The target is a PepSY domain-containing protein from Mesorhizobium sp. YM1C-6-2, possibly just one domain of it.

Target sequence: MTANPAPAQNFCAARAEMVKSLADKFKENPTAVGQIDGSAVIEVFVSEKGSWTILATDTNGQSCVVSAGEGFEFNVAALGEGA

Starting 94-residue minibinder: SMRFDMTIGGRSLVIDVDGDDVRYRASAPALERVAERSRPLLRRISRRARGPIEFEIPAKIRSARSRAERARMIERVGIQLMELILDAIEQALN

Predicted structure:
Amino acid sequence: MTANPAPAQNFCAARAEMVKSLADKFKENPTAVGQIDGSAVIEVFVSEKGSWTILATDTNGQSCVVSAGEGFEFNVAALGEGA
Amino acid sequence: SMRFDMTIGGRSLVIDVDGDDVRYRASAPALERVAERSRPLLRRISRRARGPIEFEIPAKIRSARSRAERARMIERVGIQLMELILDAIEQALN
Repeated sequence: MTANPAPAQNFCAARAEMVKSLADKFKENPTAVGQIDGSAVIEVFVSEKGSWTILATDTNGQSCVVSAGEGFEFNVAALGEGA
Repeated sequence: SMRFDMTIGGRSLVIDVDGDDVRYRASAPALERVAERSRPLLRRISRRARGPIEFEIPAKIRSARSRAERARMIERVGIQLMELILDAIEQALN
């Protein structure tokens, strides 16, 4: 059992499973998406409480957690009510 | 080269980076400040990039009580998003 830093875990799974888990367990929803050098897709997920997770998905469709954190004053949806 | 296409609260910021040349178009002064604050890190990452990097960042904000508050919210959210995304890119380049 590898000891991991408390804020980050290196988990990998099929992208659909990862996305569902982020939404179900952490209420984290996609906020940004980008591609690096045509070889990896990076996606940023954020919750209303300010938790966040970054996934990297390879060309085989495997997504791994790059980093994750909390306590970030990231209030995209957390302050939200429509204009 | 890099391209970032951000929308926050109905305002847009598009940043194009080619080597050390950072150009942007912003529909609000708050987003001009986001771009300017991001310029040094954008240049550093551009020098390390091996191919194209493109991001789309469609973000929402809550309604604000005044124009001044809305501008501050757009700027704060924009800075936080850019820092998070650029840090993620930098980690991926390592």

The site includes the target's strand from Thr31 to Ile36, neighbouring hydrophobic residues such as Ile42 and Trp52, and a loop around Phe72 and Glu73. The binder meets it with its fourth strand and second helix. All structures and effects on binding here come from computation, not experiment. Each trial mutates the best binder so far, called the reference.

## Trial 1

Q: What does I85F+A88V+A92V do in the second helix? Ile85 rests on the target's Ala32 and Ala88 on its Ile54, while Ala92 grazes its Ile36 and Ile42.

A: The set is predicted to be damaging. All three larger side chains gain target contacts, but the binder shifts and its Gln80 loses the target's Glu73. The added bulk may displace the helix.

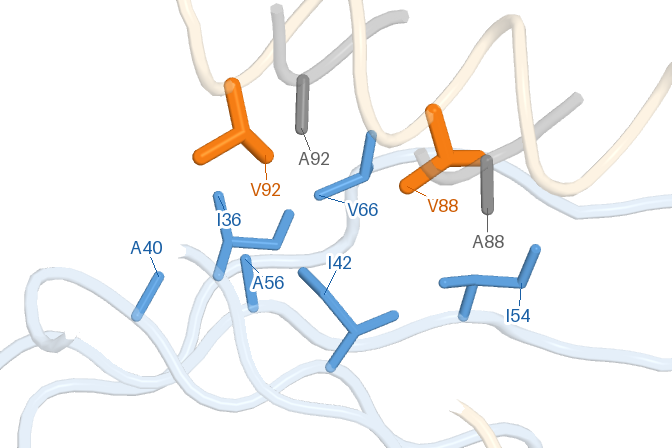
A88V and A92V near the target's Ile36, Ile42, Ile54 and Val66, with old side chains gray, new ones orange and target residues blue. Dashes in these pictures mark polar contacts in a single prediction; some don't hold up in repeat predictions, and the text doesn't count them.

## Trial 2

Q: How does P58H+E75A fare? Pro58, on the fourth strand, brushes the target's Thr31; helical Glu75 has no lasting target contact.

A: Predicted to be advantageous, it becomes the reference. His58 forms a backbone hydrogen bond with the target's Thr31, while Ala75 stays uninvolved. Proline lacks a backbone NH, so replacing it plausibly extends the strand pairing.

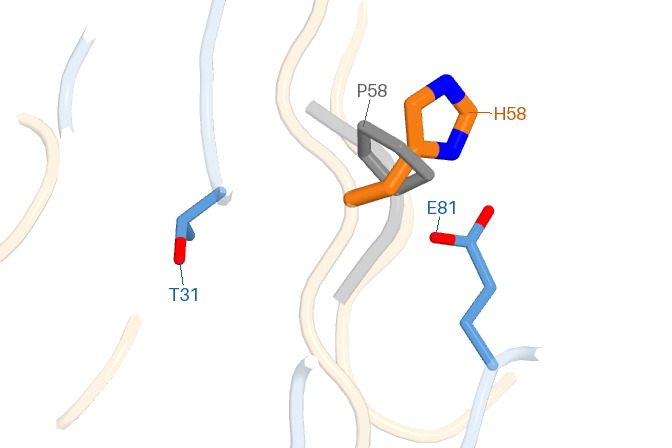
P58H beside the target's Thr31 and Glu81.

## Trial 3

Q: What about M73R+A92F in the second helix? Met73 has no steady target partner, and Ala92 just reaches the target's Ile36.

A: This pair is predicted to be advantageous and is carried forward. Arg73 forms a salt bridge with the target's Glu73 and a hydrogen bond to its Phe74 backbone, while Phe92 covers its Ile36 and Ala40. Complementary charge, hydrophobic burial or both could be responsible.

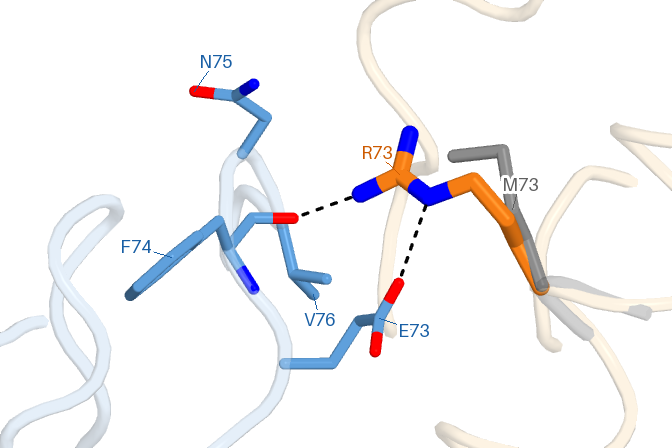
M73R with the target's Glu73, Phe74, Asn75 and Val76.

## Trial 4

Q: What follows from H58P+R73M, which restores two starting residues? His58 pairs with the target's Thr31, and Arg73 engages its Glu73 and Phe74.

A: The reversal is predicted to be damaging. Those polar bonds disappear and the binder moves, suggesting that at least one of these residues helps anchor it.

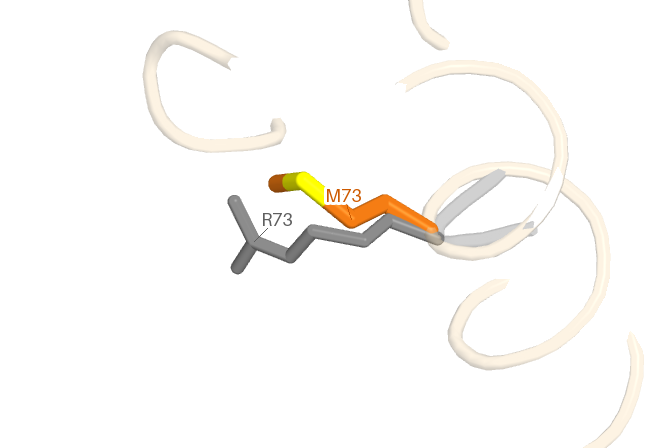
R73M with the old binder laid onto the new pose, and no target residue close enough to draw.

## Trial 5

Q: Does G9D+L41R matter? Neither Gly9, in a loop, nor Leu41, in the first helix, steadily touches the target.

A: It is predicted to be severely damaging, leaving no reliably modelled complex. Target contacts do not explain this; the new charges might disturb the binder's own fold.

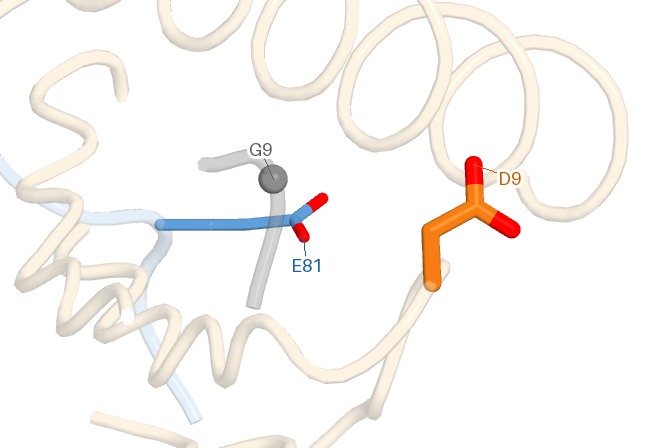
G9D near the target's Glu81, with the variant laid onto the earlier pose.

## Trial 6

Q: What comes of F55M+I57K+I85G? On the strand, Phe55 lies against the target's Val33, Gly34 and Ile42; strand Ile57 and helical Ile85 both meet its Ala32.

A: The prediction is severely damaging, with no dependable pose. Losing a ring, adding charge to a hydrophobic patch and putting glycine in a helix could each contribute.

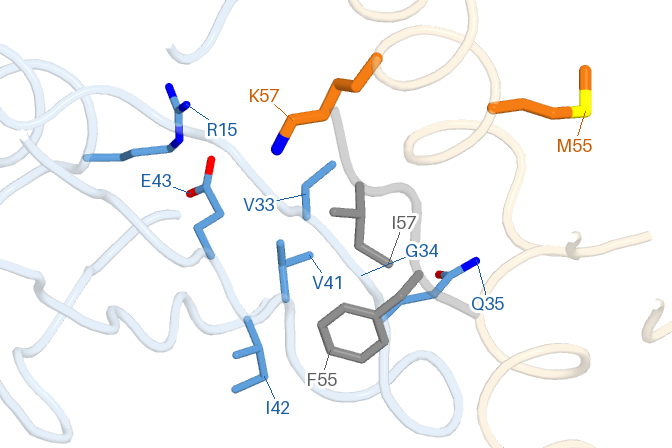
F55M and I57K near the target's Val33, Gly34, Gln35 and Ile42, with the variant laid onto the earlier pose.

## Trial 7

Q: And V14T+P52D? Val14, on the second strand, has no stable target contact; loop residue Pro52 shares a backbone hydrogen bond with the target's Asp37.

A: Together they are predicted to be highly damaging. The binder shifts, and neither new residue holds the target. Asp52 may be repelled by the target's Asp37, or lack proline's helpful rigidity.

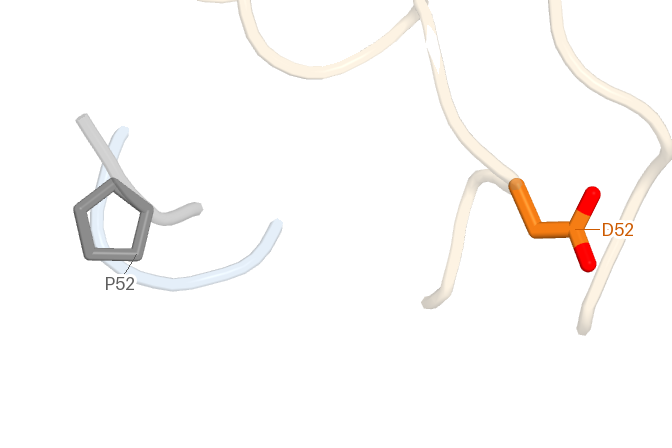
P52D with the old binder laid onto the new pose, and no target residue near enough to show.

## Trial 8

Q: What is the effect of G10A+I89A? Loop residue Gly10 has no regular target partner, and helical Ile89 leans on the target's Ile36.

A: The effect is predicted to be damaging. Ala89 still meets the target's Ile36 but probably buries less of it; Ala10 could also strain its loop.

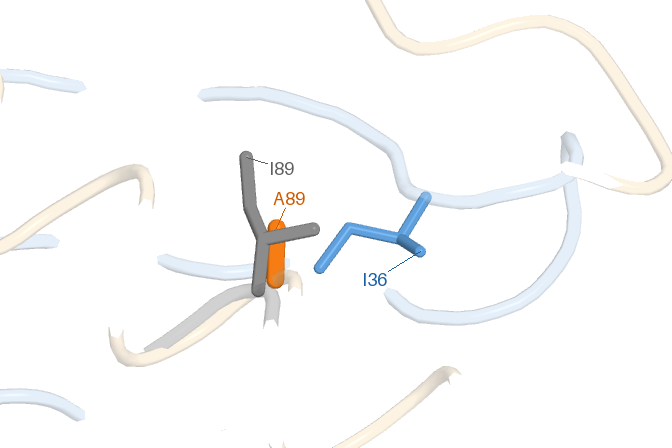
I89A next to the target's Ile36.

## Trial 9

Q: Where does K60R+A75E+L81Y lead? Loop residue Lys60 contacts the target's Ala77 and Leu79. In the second helix, Ala75 has no steady partner and Leu81 touches the target's Thr31 and Phe72.

A: It leads to a new reference, being predicted to be advantageous. Arg60 adds a hydrogen bond to the target's Ala78 backbone, while Glu75 is uninvolved. Tyr81 hydrogen-bonds to the target's Thr31 and also reaches its Ala32 and Val44. A ring with a polar tip seems suited to this mixed surface, though its share is not isolated.

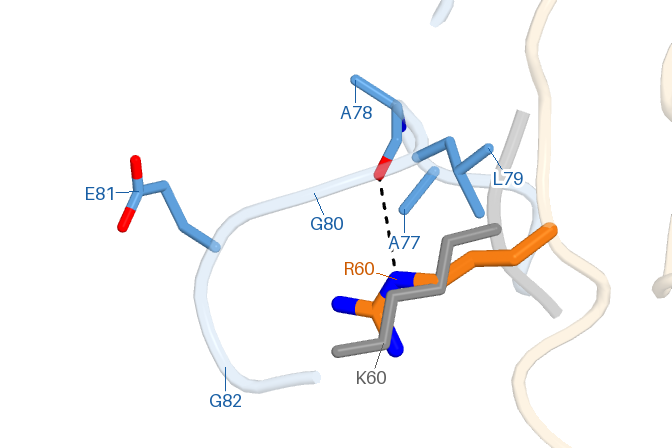
K60R along the target's Ala77 to Gly82.

## Trial 10

Q: How does I53K+H58N+R73D+Q80H turn out? On the strand, Ile53 touches the target's Ile36, and His58 its Thr31 and Leu79. On the helix, Arg73 and Gln80 both bond to its Glu73 loop.

A: This combination is predicted to be severely damaging, and no trustworthy pose emerges. Asp73 would face a like charge and Lys53 a hydrophobic partner, but the four changes cannot be separated.

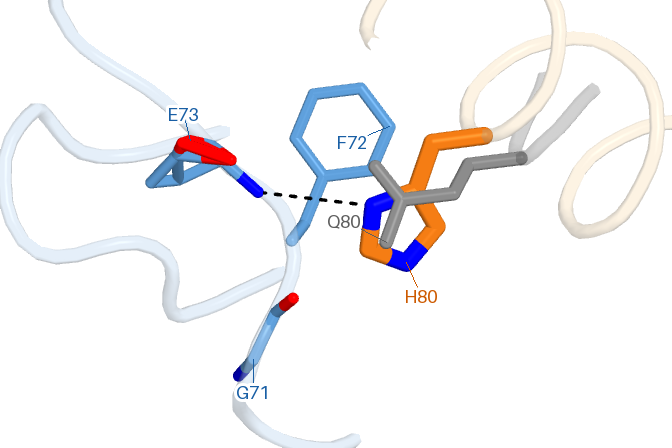
Q80H beside the target's Gly71, Phe72 and Glu73.

## Trial 11

Q: What happens with E54N+F55L+L93E? Strand residue Glu54 pairs with the target's Gln35 backbone, Phe55 covers its Val33, Gly34 and Ile42, and helical Leu93 skims its Ile36.

A: The trio is predicted to be very damaging. Asn54 and Glu93 keep the old contacts, but Leu55 retains only the target's Gly34, perhaps leaving the patch underfilled.

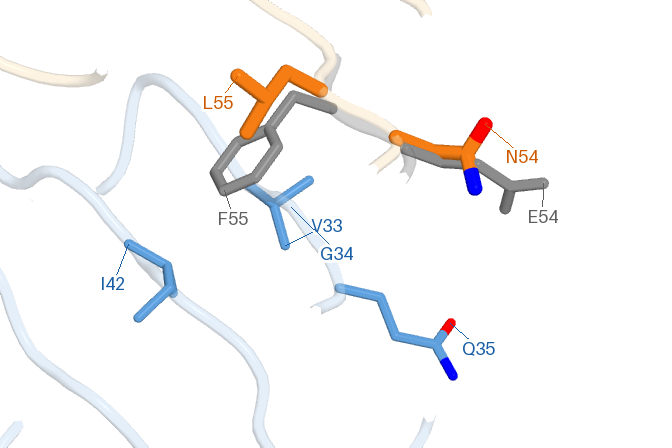
F55L and E54N against the target's Val33, Gly34, Gln35 and Ile42.

## Trial 12

Q: What does I57K+R76K bring? Ile57 sits on the target's Ala32, and helical Arg76 forms a salt bridge with its Glu73.

A: It is predicted to be severely damaging. Both lysines keep those contacts, yet the binder's Pro52 and His58 each lose a backbone bond to the target. A charge at position 57 may unsettle the strand pairing.

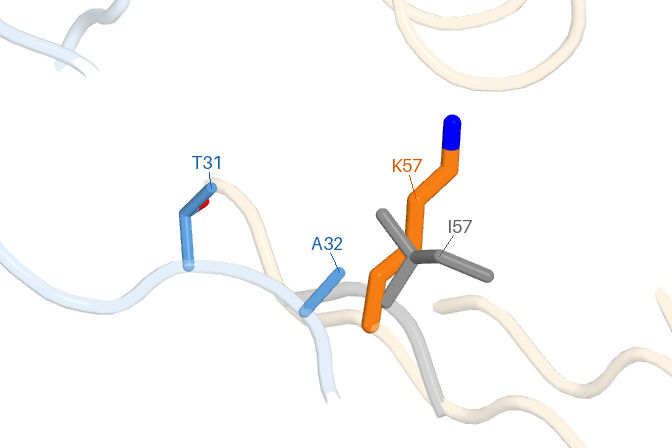
I57K by the target's Thr31 and Ala32.

## Trial 13

Q: How about F55M+L93M? Phe55 spans the target's Val33, Gly34 and Ile42, while Leu93 lightly meets its Ile36.

A: These mutations are predicted to be damaging. Met55 misses the target's Ile42, and Met93 has no steady contact. A flexible chain probably fills the space less well than a flat ring.

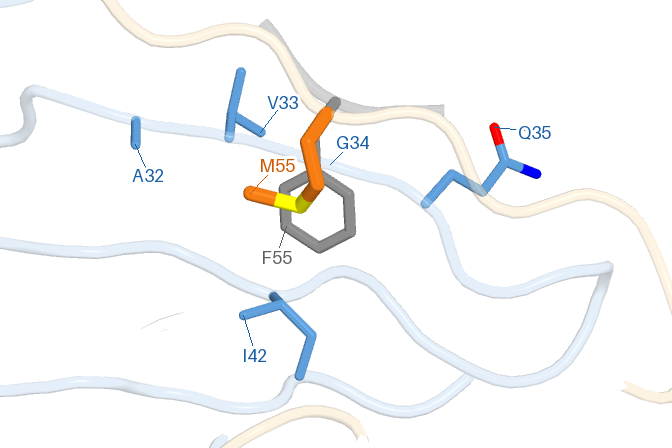
F55M with the target's Ala32 to Gln35 and Ile42.

## Trial 14

Q: What results from E54R+A59G+R60D+R76M? Glu54 pairs with the target's Gln35, and strand residue Ala59 grazes its Thr31 and Val76 region. Arg60 holds its Ala77 to Leu79, and Arg76 its Glu73.

A: The result is predicted to be damaging. Arg54 keeps the pairing and Gly59 bonds to the target's Thr31, but Asp60 trades its partners for the target's Phe74, and Met76 cannot form the salt bridge. Those lost polar bonds may outweigh the gain.

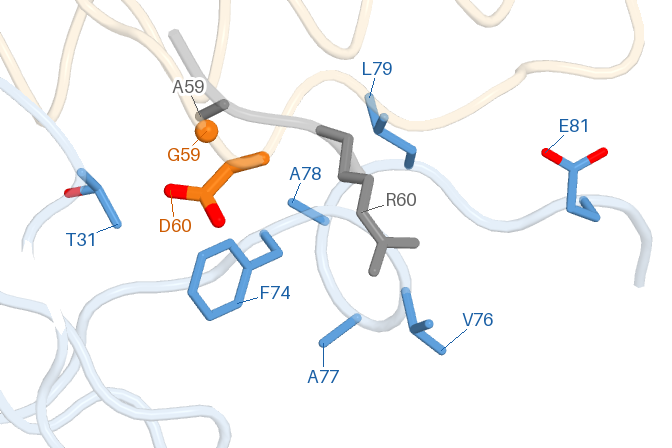
R60D and A59G near the target's Thr31, Phe74, Ala77 and Leu79.

## Trial 15

Q: What of E54H+S63N+V77Y? Glu54 pairs with the target's Gln35, loop residue Ser63 hydrogen-bonds to its Asn75, and helical Val77 touches its Phe72 and Glu73.

A: The change is predicted to be damaging. His54 stays paired, Asn63 meets the target's Ala77, and Tyr77 bonds to its backbone from Glu73 to Asn75. Nearby backbone bonds rearrange, but the contacts offer no clear explanation.

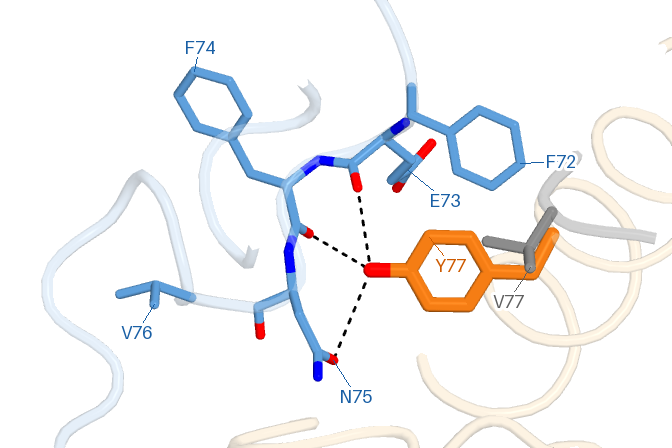
V77Y alongside the target's Phe72 to Val76.

## Trial 16

Q: How does G51K+F55W+Y81L compare? Loop residue Gly51 brushes the target's Asp37, Phe55 covers its Val33, Gly34 and Ile42, and Tyr81 contacts its Thr31, Ala32, Val44 and Phe72.

A: It is predicted to be strongly damaging. Lys51 meets the target's Asp37 and Trp55 adds its Ala32 and Val44, but Leu81 keeps only its Thr31. The binder's Pro52 loses both backbone bonds, so extra bulk at 51 or 55 may pry that end loose.

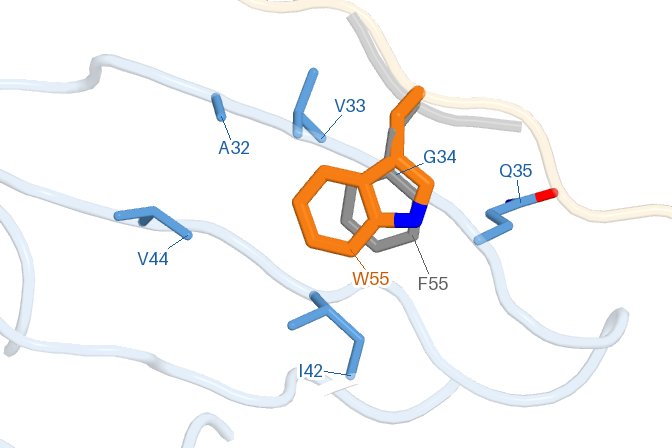
F55W among the target's Ala32 to Gln35, Ile42 and Val44.

## Trial 17

Q: What does E56R+A59Y+R60S+F92H do? Strand residue Glu56 pairs with the target's Val33, and Ala59 skims its Thr31 and Val76 region. Arg60 holds its Ala77 to Leu79, and Phe92 covers its Ile36 and Ala40.

A: The set is predicted to be advantageous and becomes the reference. Arg56 stays paired, while Ser60 lets go. Tyr59 lies against the target's Phe72 and Glu73, hydrogen-bonding to the latter, and His92 keeps its Ile36 while bonding to its Ser39. These polar rings may more than offset the lost loop contacts.

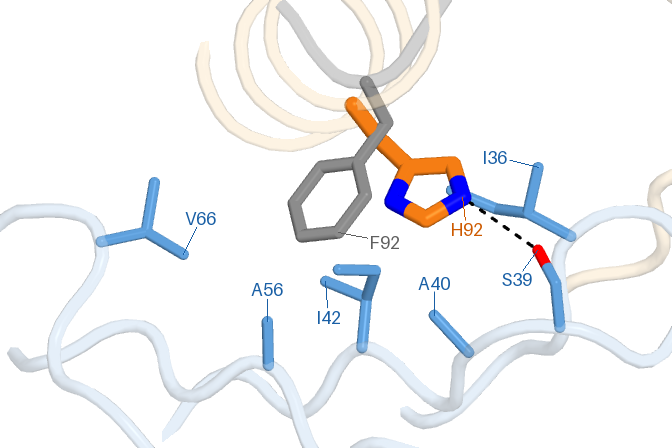
F92H near the target's Ile36, Ser39 and Ala40.

## What the target wants

The best design comes from trial 17 and carries E56R+P58H+A59Y+K60S+M73R+L81Y+A92H. It is predicted to bind far better than the start, with a confidently modelled interface.

Final sequence: SMRFDMTIGGRSLVIDVDGDDVRYRASAPALERVAERSRPLLRRISRRARGPIEFRIHYSIRSARSRAERARRIERVGIQYMELILDAIEQHLN

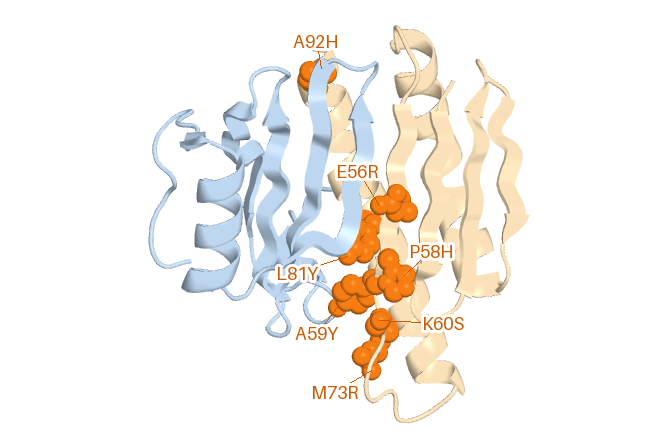
The whole final complex, with the target pale blue, the binder pale orange and side chains that differ from the start as orange spheres.

Since mutations came in groups, individual roles are inferred. The predictions favor backbone pairing from binder positions 52 to 58 along the target's Asp37 to Thr31, with proline at 52 but not at 58. They favor hydrophobic binder residues at 53, 57, 84 and 89, and phenylalanine at 55, where smaller and larger replacements appeared only in poorer designs.

Around the target's Phe72 and Glu73, the favored binder supplies Arg73, Arg76, Gln80 and Tyr59. Its Tyr81 and His92 each combine ring packing with a hydrogen bond, to the target's Thr31 and Ser39 respectively.

The predictions argue against charge at binder positions 53 and 57, acids facing the target's Asp37 or Glu73, and added bulk that disturbs existing hydrogen bonds.